Scientist: Which surface does this minibinder cover on Prp, the ribosomal processing cysteine protease from Clostridia?

The target is MRSNGTTVAFYKRSDGMLVGYKAQGHSDYADAGSDIVCAAVSALTQATANGITKILKAPARYSQNDRDAVLELRLSDACSDDLVDRAQLLFETLLQAVQSIQADFPQNVRVIFKEWR

The starting binder is EEEEEEEESEEEEYAYQILALAEIAKFYAKGKKDEVKKKIEQFFDNIKNPKAKKEFYGHAYIFLR

Folding the sequences together gives this model.
Amino acid sequence: MRSNGTTVAFYKRSDGMLVGYKAQGHSDYADAGSDIVCAAVSALTQATANGITKILKAPARYSQNDRDAVLELRLSDACSDDLVDRAQLLFETLLQAVQSIQADFPQNVRVIFKEWR
Amino acid sequence: EEEEEEEESEEEEYAYQILALAEIAKFYAKGKKDEVKKKIEQFFDNIKNPKAKKEFYGHAYIFLR
Repeated sequence: MRSNGTTVAFYKRSDGMLVGYKAQGHSDYADAGSDIVCAAVSALTQATANGITKILKAPARYSQNDRDAVLELRLSDACSDDLVDRAQLLFETLLQAVQSIQADFPQNVRVIFKEWR
Repeated sequence: EEEEEEEESEEEEYAYQILALAEIAKFYAKGKKDEVKKKIEQFFDNIKNPKAKKEFYGHAYIFLR
């Protein structure tokens, strides 16, 4: 039986570039530590989305569904190669941050990768 | 002559905020509340981008409760 926690999926393009992510969290079974880690991942993903959309000003689709505790960001196909390259820093920083949390709290955070077409 | 440093891009300064939040969350989850407050203040002082600085404190607040 898997623990309930947050899953952060990163979308990879066929050339290996990161182009988005989806954080999905929930739990009827979470302990207090799980709630705090879930809140931390939510803050990290929101800060990253702000960096993408407000600092880089990269065209992106951002969606949030509070009912399902889902936050998703995807770069638009209209992004220039320069903006995609610059976004790598922010995506890789988020990845490193959530992997660091996962290393200490593996029952509360899971990182996966999904191919993006 | 002006001091020349390698300028960090705006996104690099913003990335520092993200890593700082992750470190603070880990200290908080381990029950190190006194260190959390110190870390928040230390990271806050080191963030130079004013948007990132304001946003950092807004997110970090949940760990001061």

Colleague: A largely helical, nonpolar face. The binder's first helix runs from target Ile55, Leu56 and Arg86, past Leu44 and Thr93, to Ile36, Asp104 and Phe105, with its third helix alongside. All structures and outcomes here are computed by a prediction model, not measured. Each mutant is compared with the template, the best design so far.

Scientist: What do E11M, Y28W, K51R and I62F do together? Binder Glu11 touches target Leu56 and Leu89 and pairs with Arg86, while binder Tyr28 meets target Ile36.

Colleague: The calculation is indifferent, so the template stands. Met11 trades the salt bridge for packing against target Ile55, Leu56 and Leu90, perhaps an even exchange. The other replacements find no new partners.

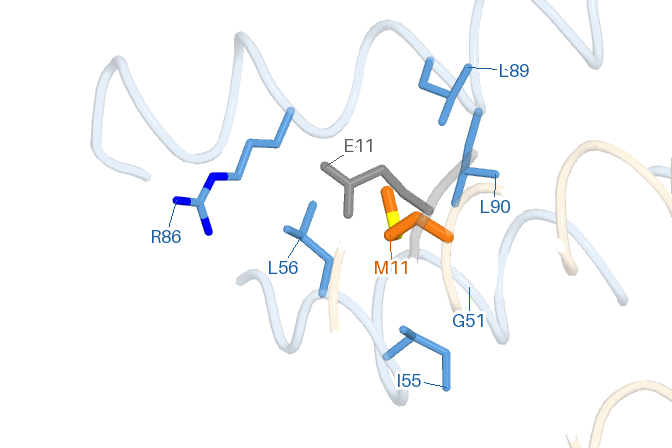
E11M near target Ile55, Leu56, Arg86 and Leu90, with the old side chain gray, the new one orange and target residues blue. The close-ups each come from a single predicted structure, whose polar contacts are dashed; the text goes by what most predictions agree on, which may be fewer bonds.

Scientist: And A15T with K26N? Binder Ala15 rests on target Leu89 and Thr93, and binder Lys26 lies against target Ile101 and hydrogen-bonds to Ser100.

Colleague: The predicted effect is negative, and the binder cannot be placed reliably. Branched threonine may fit poorly, or asparagine may lack lysine's reach.

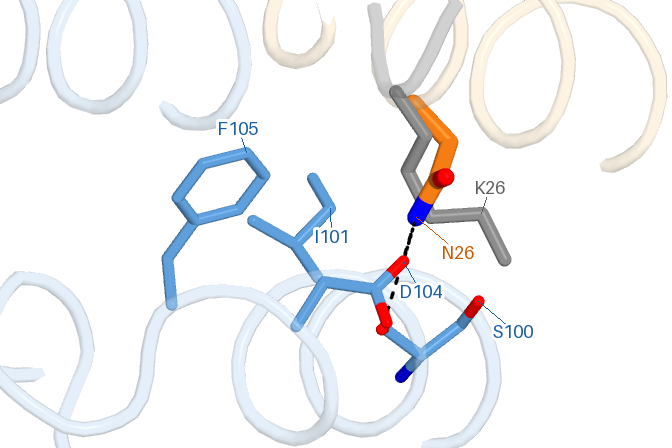
K26N beside target Ser100, Ile101 and Asp104.

Scientist: Take E7M, E11L, Y14L and H59K. Binder Glu7 has no steady partner, Glu11 pairs with target Arg86, Tyr14 covers target Asn50, Gly51 and Ile55, and His59 meets target Ala43 and Gln46.

Colleague: A predicted gain, and this becomes the template. Met7, Leu11 and Leu14 all reach target Ile55 and between them cover Leu56 and Leu90, while Lys59 touches target Ala47. Binder Glu4 and Glu8 take over the pairing with target Arg86. Burying that nonpolar patch while keeping the arginine satisfied probably helps, though no replacement is isolated.

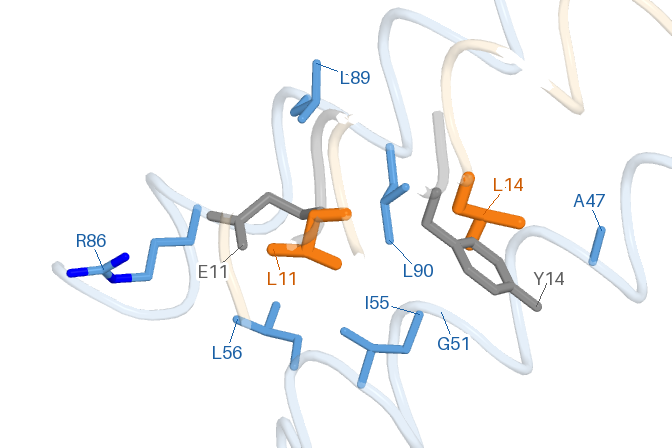
E11L and Y14L near target Ala47, Ile55, Leu56 and Leu90.

Scientist: What about L19Q alone? Binder Leu19 lies across target Thr93, Gln96 and Ala97.

Colleague: It is predicted to weaken binding. Glutamine keeps only target Thr93, and binder Ala22 loses target Ile101. The amide seems to surrender packing without earning a hydrogen bond in return.

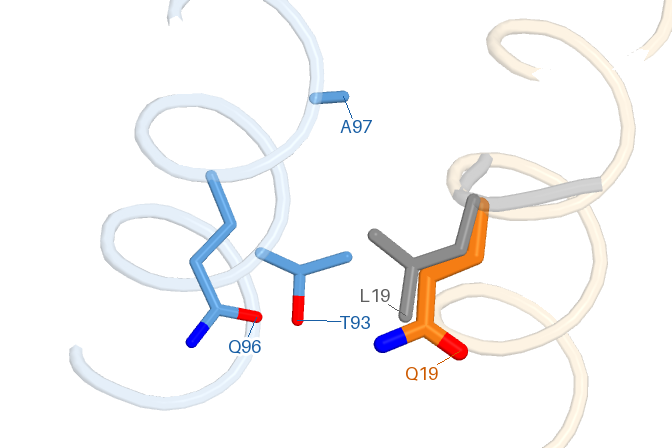
L19Q beside target Thr93, Gln96 and Ala97.

Scientist: Consider E12D with A29L. Binder Glu12 grazes target Leu89, and binder Ala29 sits against target Phe105.

Colleague: The pair is disfavored by the calculation. Leu29 adds target Val37, but binder Lys30 loses its salt bridge to target Asp104. The extra bulk may displace this end of the helix, and aspartate is also a poorer helix former.

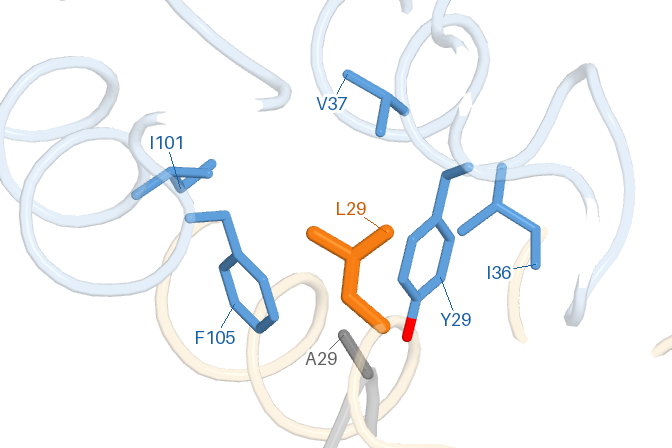
A29L near target Ile36, Val37 and Phe105.

Scientist: How about E4D, E8D, L21Q and A22L? Both binder glutamates pair with target Arg86, Leu21 touches target Leu44, and Ala22 faces target Ala97 and Ile101.

Colleague: That brings a large predicted loss, with no dependable placement. Leucine may overfill the space at 22, glutamine puts a polar group against a nonpolar surface, and the shorter acids may miss the arginine.

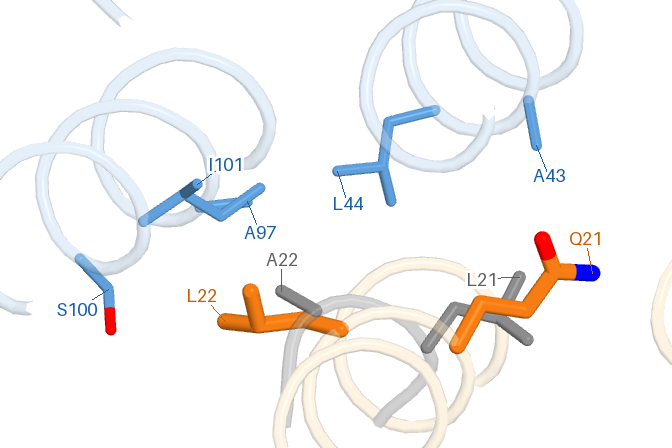
A22L and L21Q near target Leu44, Ala97 and Ile101.

Scientist: And L19F, L21F, A22E and K30Y? The first three binder positions cover the target's middle, including Leu44, Thr93 and Ala97, while Lys30 pairs with target Asp104.

Colleague: The predicted effect is strongly negative, and the binder's position is uncertain. Burying a charge at 22 is a plausible cause, as is removing the lysine's salt bridge.

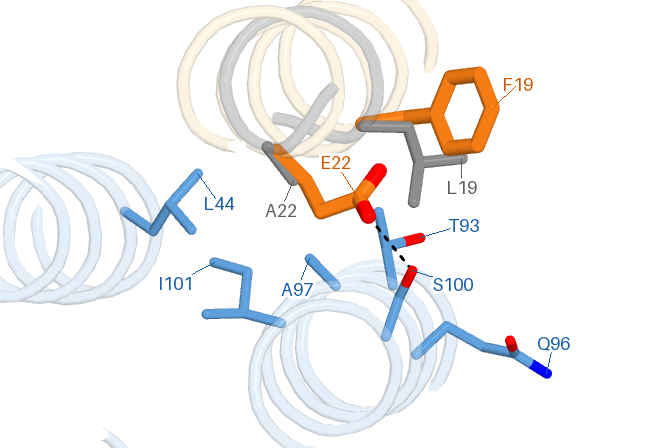
A22E and L19F near target Thr93, Ala97 and Ile101.

Scientist: What of E1S, L21F, F27L and D34K? Of these binder residues, only Leu21 has a steady target contact, Leu44.

Colleague: The calculation favors this mutant, making it the template. Phe21 only brushes target Leu44 and binder Lys26 gains packing on target Ser100, while some contacts disappear, including binder Glu4's salt bridge. The contacts don't explain the gain, but L21F is evidently tolerable in this company.

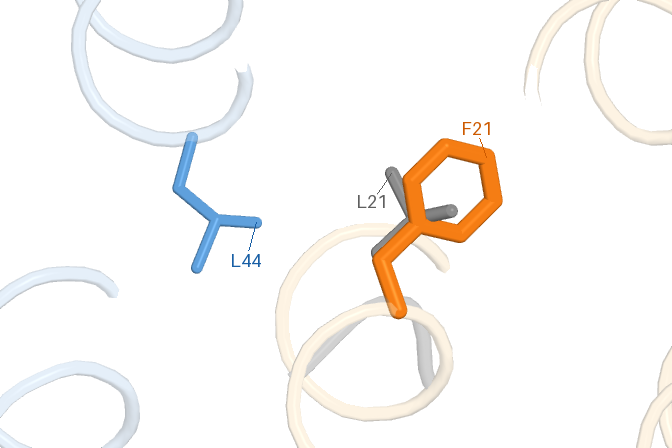
L21F beside target Leu44.

Scientist: Suppose we combine A15S, I18P, K26I and K30E. Binder Ala15 and Ile18 share target Thr93, and both lysines pair with target Asp104.

Colleague: Binding is predicted to weaken sharply, and no trustworthy arrangement emerges. Proline probably disrupts the helix, while the lysine replacements remove both positive charges and put an acid beside the target's aspartate.

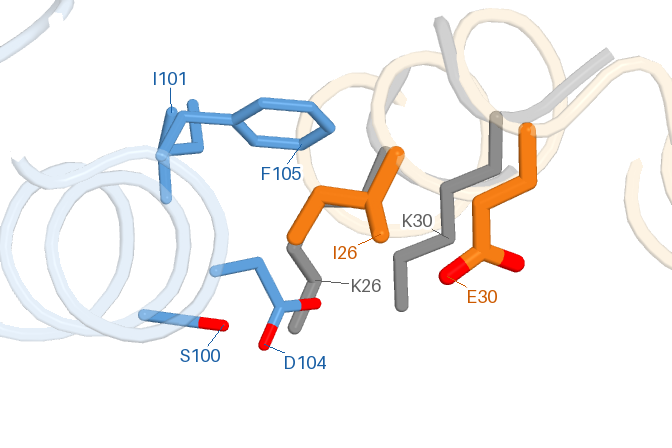
K26I and K30E, laid onto the earlier design's pose, near target Ser100, Asp104 and Phe105.

Scientist: What about reversing a charge with E12K? Binder Glu12 only skims target Leu89.

Colleague: The prediction is essentially unchanged, so it is not kept. Lysine skims the same residue, and binder Glu4 regains target Arg86. Position 12 seems too peripheral for its charge to matter much.

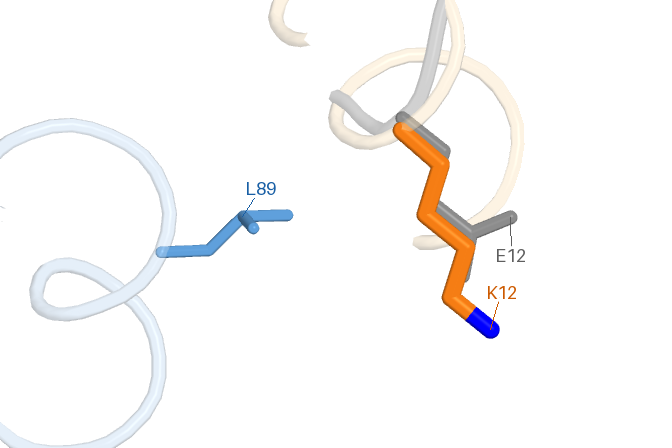
E12K beside target Leu89.

Scientist: And A60V? Binder Ala60, in the third helix, makes no steady target contact.

Colleague: The predicted effect is positive, and Val60 enters the template. It makes no steady contact either, but binder Glu23 now hydrogen-bonds to target Ser100, and binder Ala29 reaches target Ile36. Valine may adjust how the binder's helices sit together.

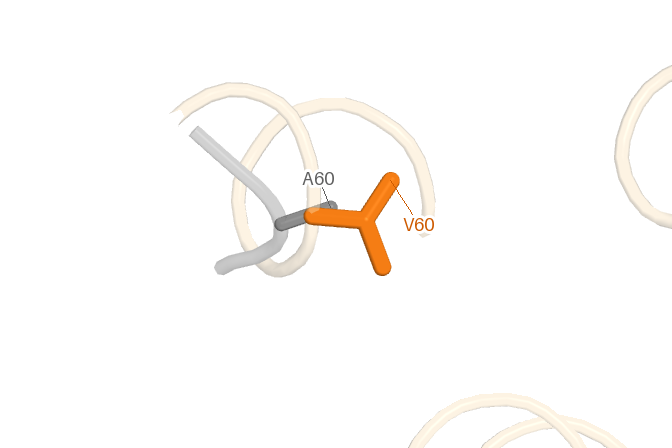
A60V, with no target residue close enough to be drawn.

Scientist: How do Y28F and V36G fare? Binder Tyr28 leans on target Ile36, while binder Val36 has no steady target partner.

Colleague: They are predicted to strengthen binding, and both join the template. Phe28 keeps target Ile36, and Gly36 stays off the interface. Dropping the hydroxyl may suit a nonpolar neighbor, but the contacts don't show which replacement helps.

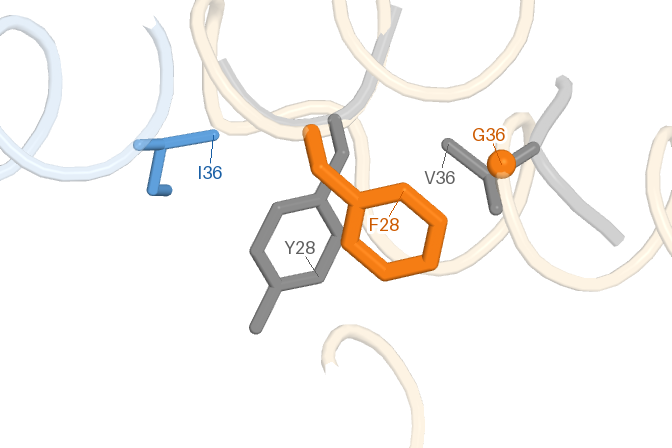
Y28F and V36G, with target Ile36.

Scientist: Take E10K, E12P, L14M and A15G. Binder Glu10 and Leu14 touch target Ile55, Glu12 is peripheral, and Ala15 rests on target Leu89 and Thr93.

Colleague: They are heavily disfavored by the calculation. Met14 touches more of the target, but Gly15 retains only a faint contact with target Thr93, and binder Met7 loses target Ile55 and Arg86. Proline and glycine so close together probably destabilize the helix.

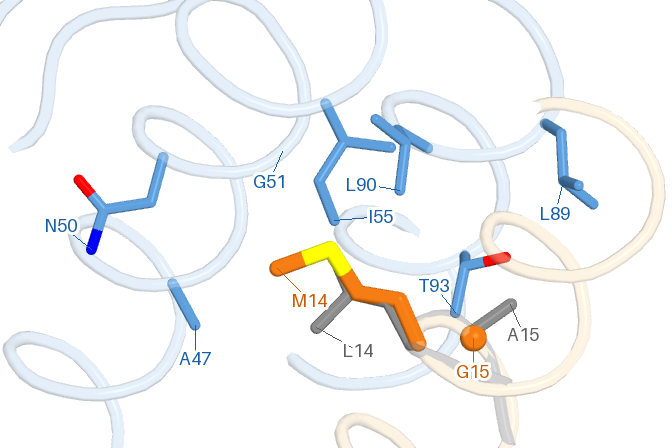
L14M and A15G near target Ile55, Leu89, Leu90 and Thr93.

Scientist: What about A15V, L19E, A22G and F28M? These binder positions span target Leu89, Thr93, Ala97, Ile101 and Ile36.

Colleague: A predicted loss. Val15 keeps only target Leu89, the other three hardly touch the target, and binder Lys26 loses its salt bridge to target Asp104. Thinner packing along the helix is the likely reason.

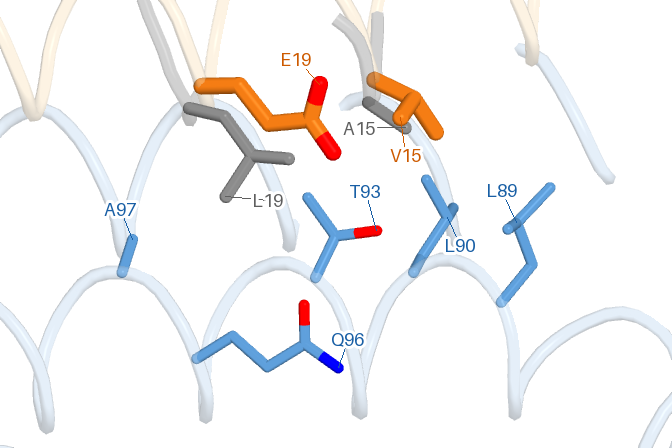
A15V and L19E near target Leu89, Thr93 and Ala97.

Scientist: And E8L with E10A? Binder Glu8 pairs with target Arg86, and binder Glu10 lies against target Ile55.

Colleague: The predicted effect is negative. Ala10 still meets target Ile55, but Leu8 merely grazes target Arg86. That points to the lost salt bridge, although the replacements come together.

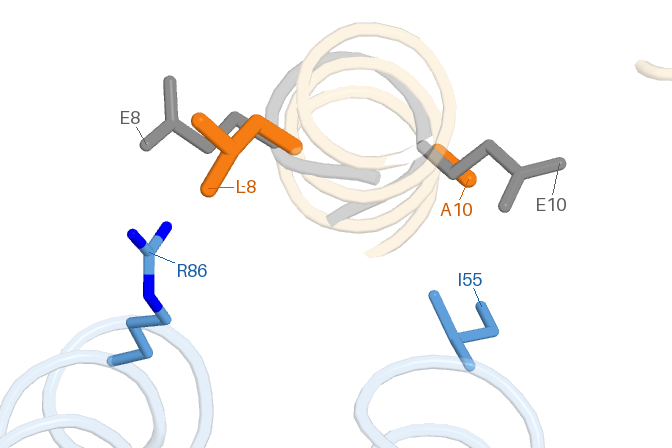
E10A and E8L beside target Ile55 and Arg86.

Scientist: Consider L19K, E41D, Q42E and A52I. Only binder Leu19 has steady contacts, with target Thr93, Gln96 and Ala97.

Colleague: The calculation finds little difference, and the template stays. Lys19 keeps target Thr93 and hydrogen-bonds to Gln96. Its long nonpolar stem and that bond may compensate where glutamine does not, though the other replacements could contribute.

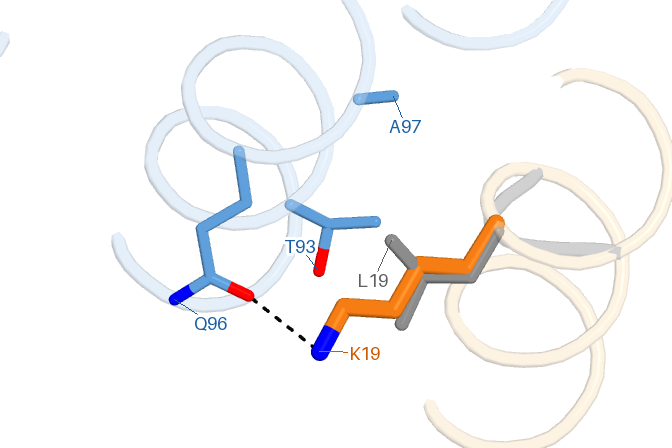
L19K beside target Thr93, Gln96 and Ala97.

Scientist: How about A15L, F28I, A29K and K59L? Binder Ala15 meets target Leu89 and Thr93, Phe28 and Ala29 share target Ile36, and Lys59 grazes target Ala47.

Colleague: The predicted loss is large, despite added contacts. Leu15 reaches target Leu90, Lys29 target Val37 and Leu59 target Ala43, but binder Met7, Leu11 and Phe21 each lose a partner. Bigger side chains at the alanine positions may lever the helix out of place.

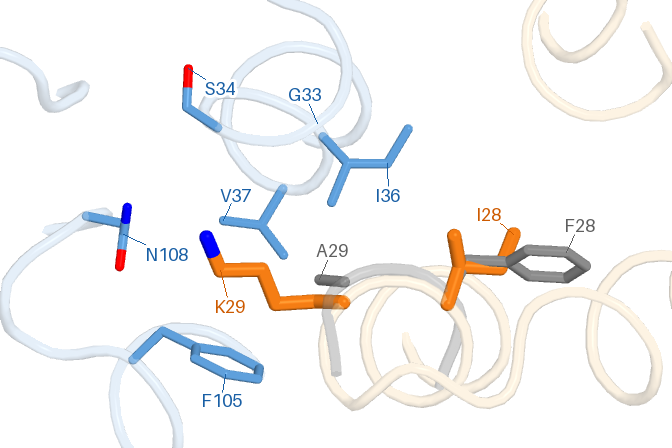
A29K and F28I near target Ile36, Val37 and Phe105.

Scientist: What does L11A do? Binder Leu11 nestles against target Ile55, Leu56 and Leu90.

Colleague: The predicted effect is neutral, so leucine stays. Alanine touches those residues only lightly, while binder Leu14 picks up target Ala47. The neighbors may cover this patch well enough without a large side chain at 11.

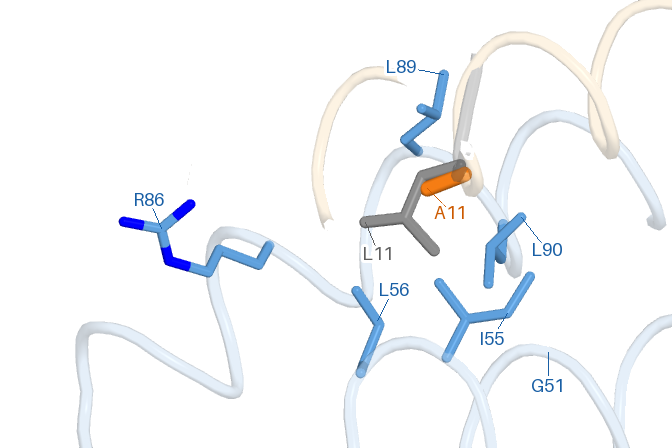
L11A near target Ile55, Leu56 and Leu90.

Scientist: Which design is best overall?

Colleague: The template carrying E1S, E7M, E11L, Y14L, L21F, F27L, Y28F, D34K, V36G, H59K and A60V. The calculation favors it far above the start and models its interface confidently.

Its sequence is SEEEEEMESELEELAYQILAFAEIAKLFAKGKKKEGKKKIEQFFDNIKNPKAKKEFYGKVYIFLR

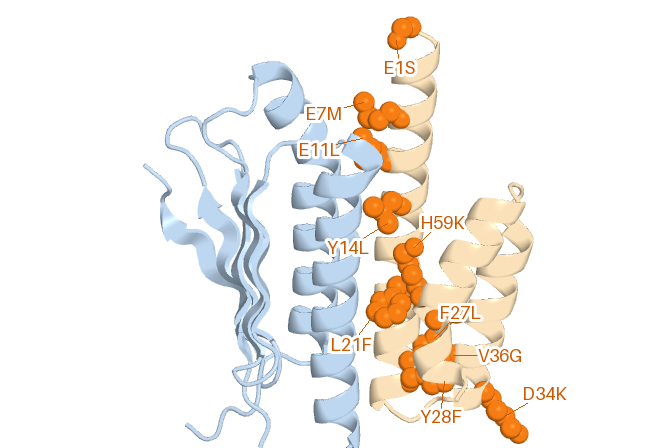
The final complex, with the target pale blue, the binder pale orange and side chains that differ from the start as orange spheres.

Scientist: So what does this target want from a binder?

Colleague: The predictions favor an unbroken helix with a nonpolar face and complementary charges at its ends. Binder Met7, Leu11 and Leu14 cover target Ile55, Leu56 and Leu90, though 11 tolerates alanine. In the final model, Ile18 and Phe21 cover target Leu44, and Phe28 meets target Ile36. Position 19 suits leucine against target Thr93 and Ala97, with lysine a possible alternative.

Alanine looks best at binder 15, 22 and 29, although those positions change only alongside others. For polar contacts, the predictions favor binder Glu8 opposite target Arg86, Lys26 and Lys30 opposite target Asp104, and Glu23 beside target Ser100. Away from the interface, valine is favored at binder 60.

They argue against proline or glycine in the contact helix, bulk or charge at those three alanines, and removing the salt bridges at either end. Extra contacts alone do not ensure a predicted gain.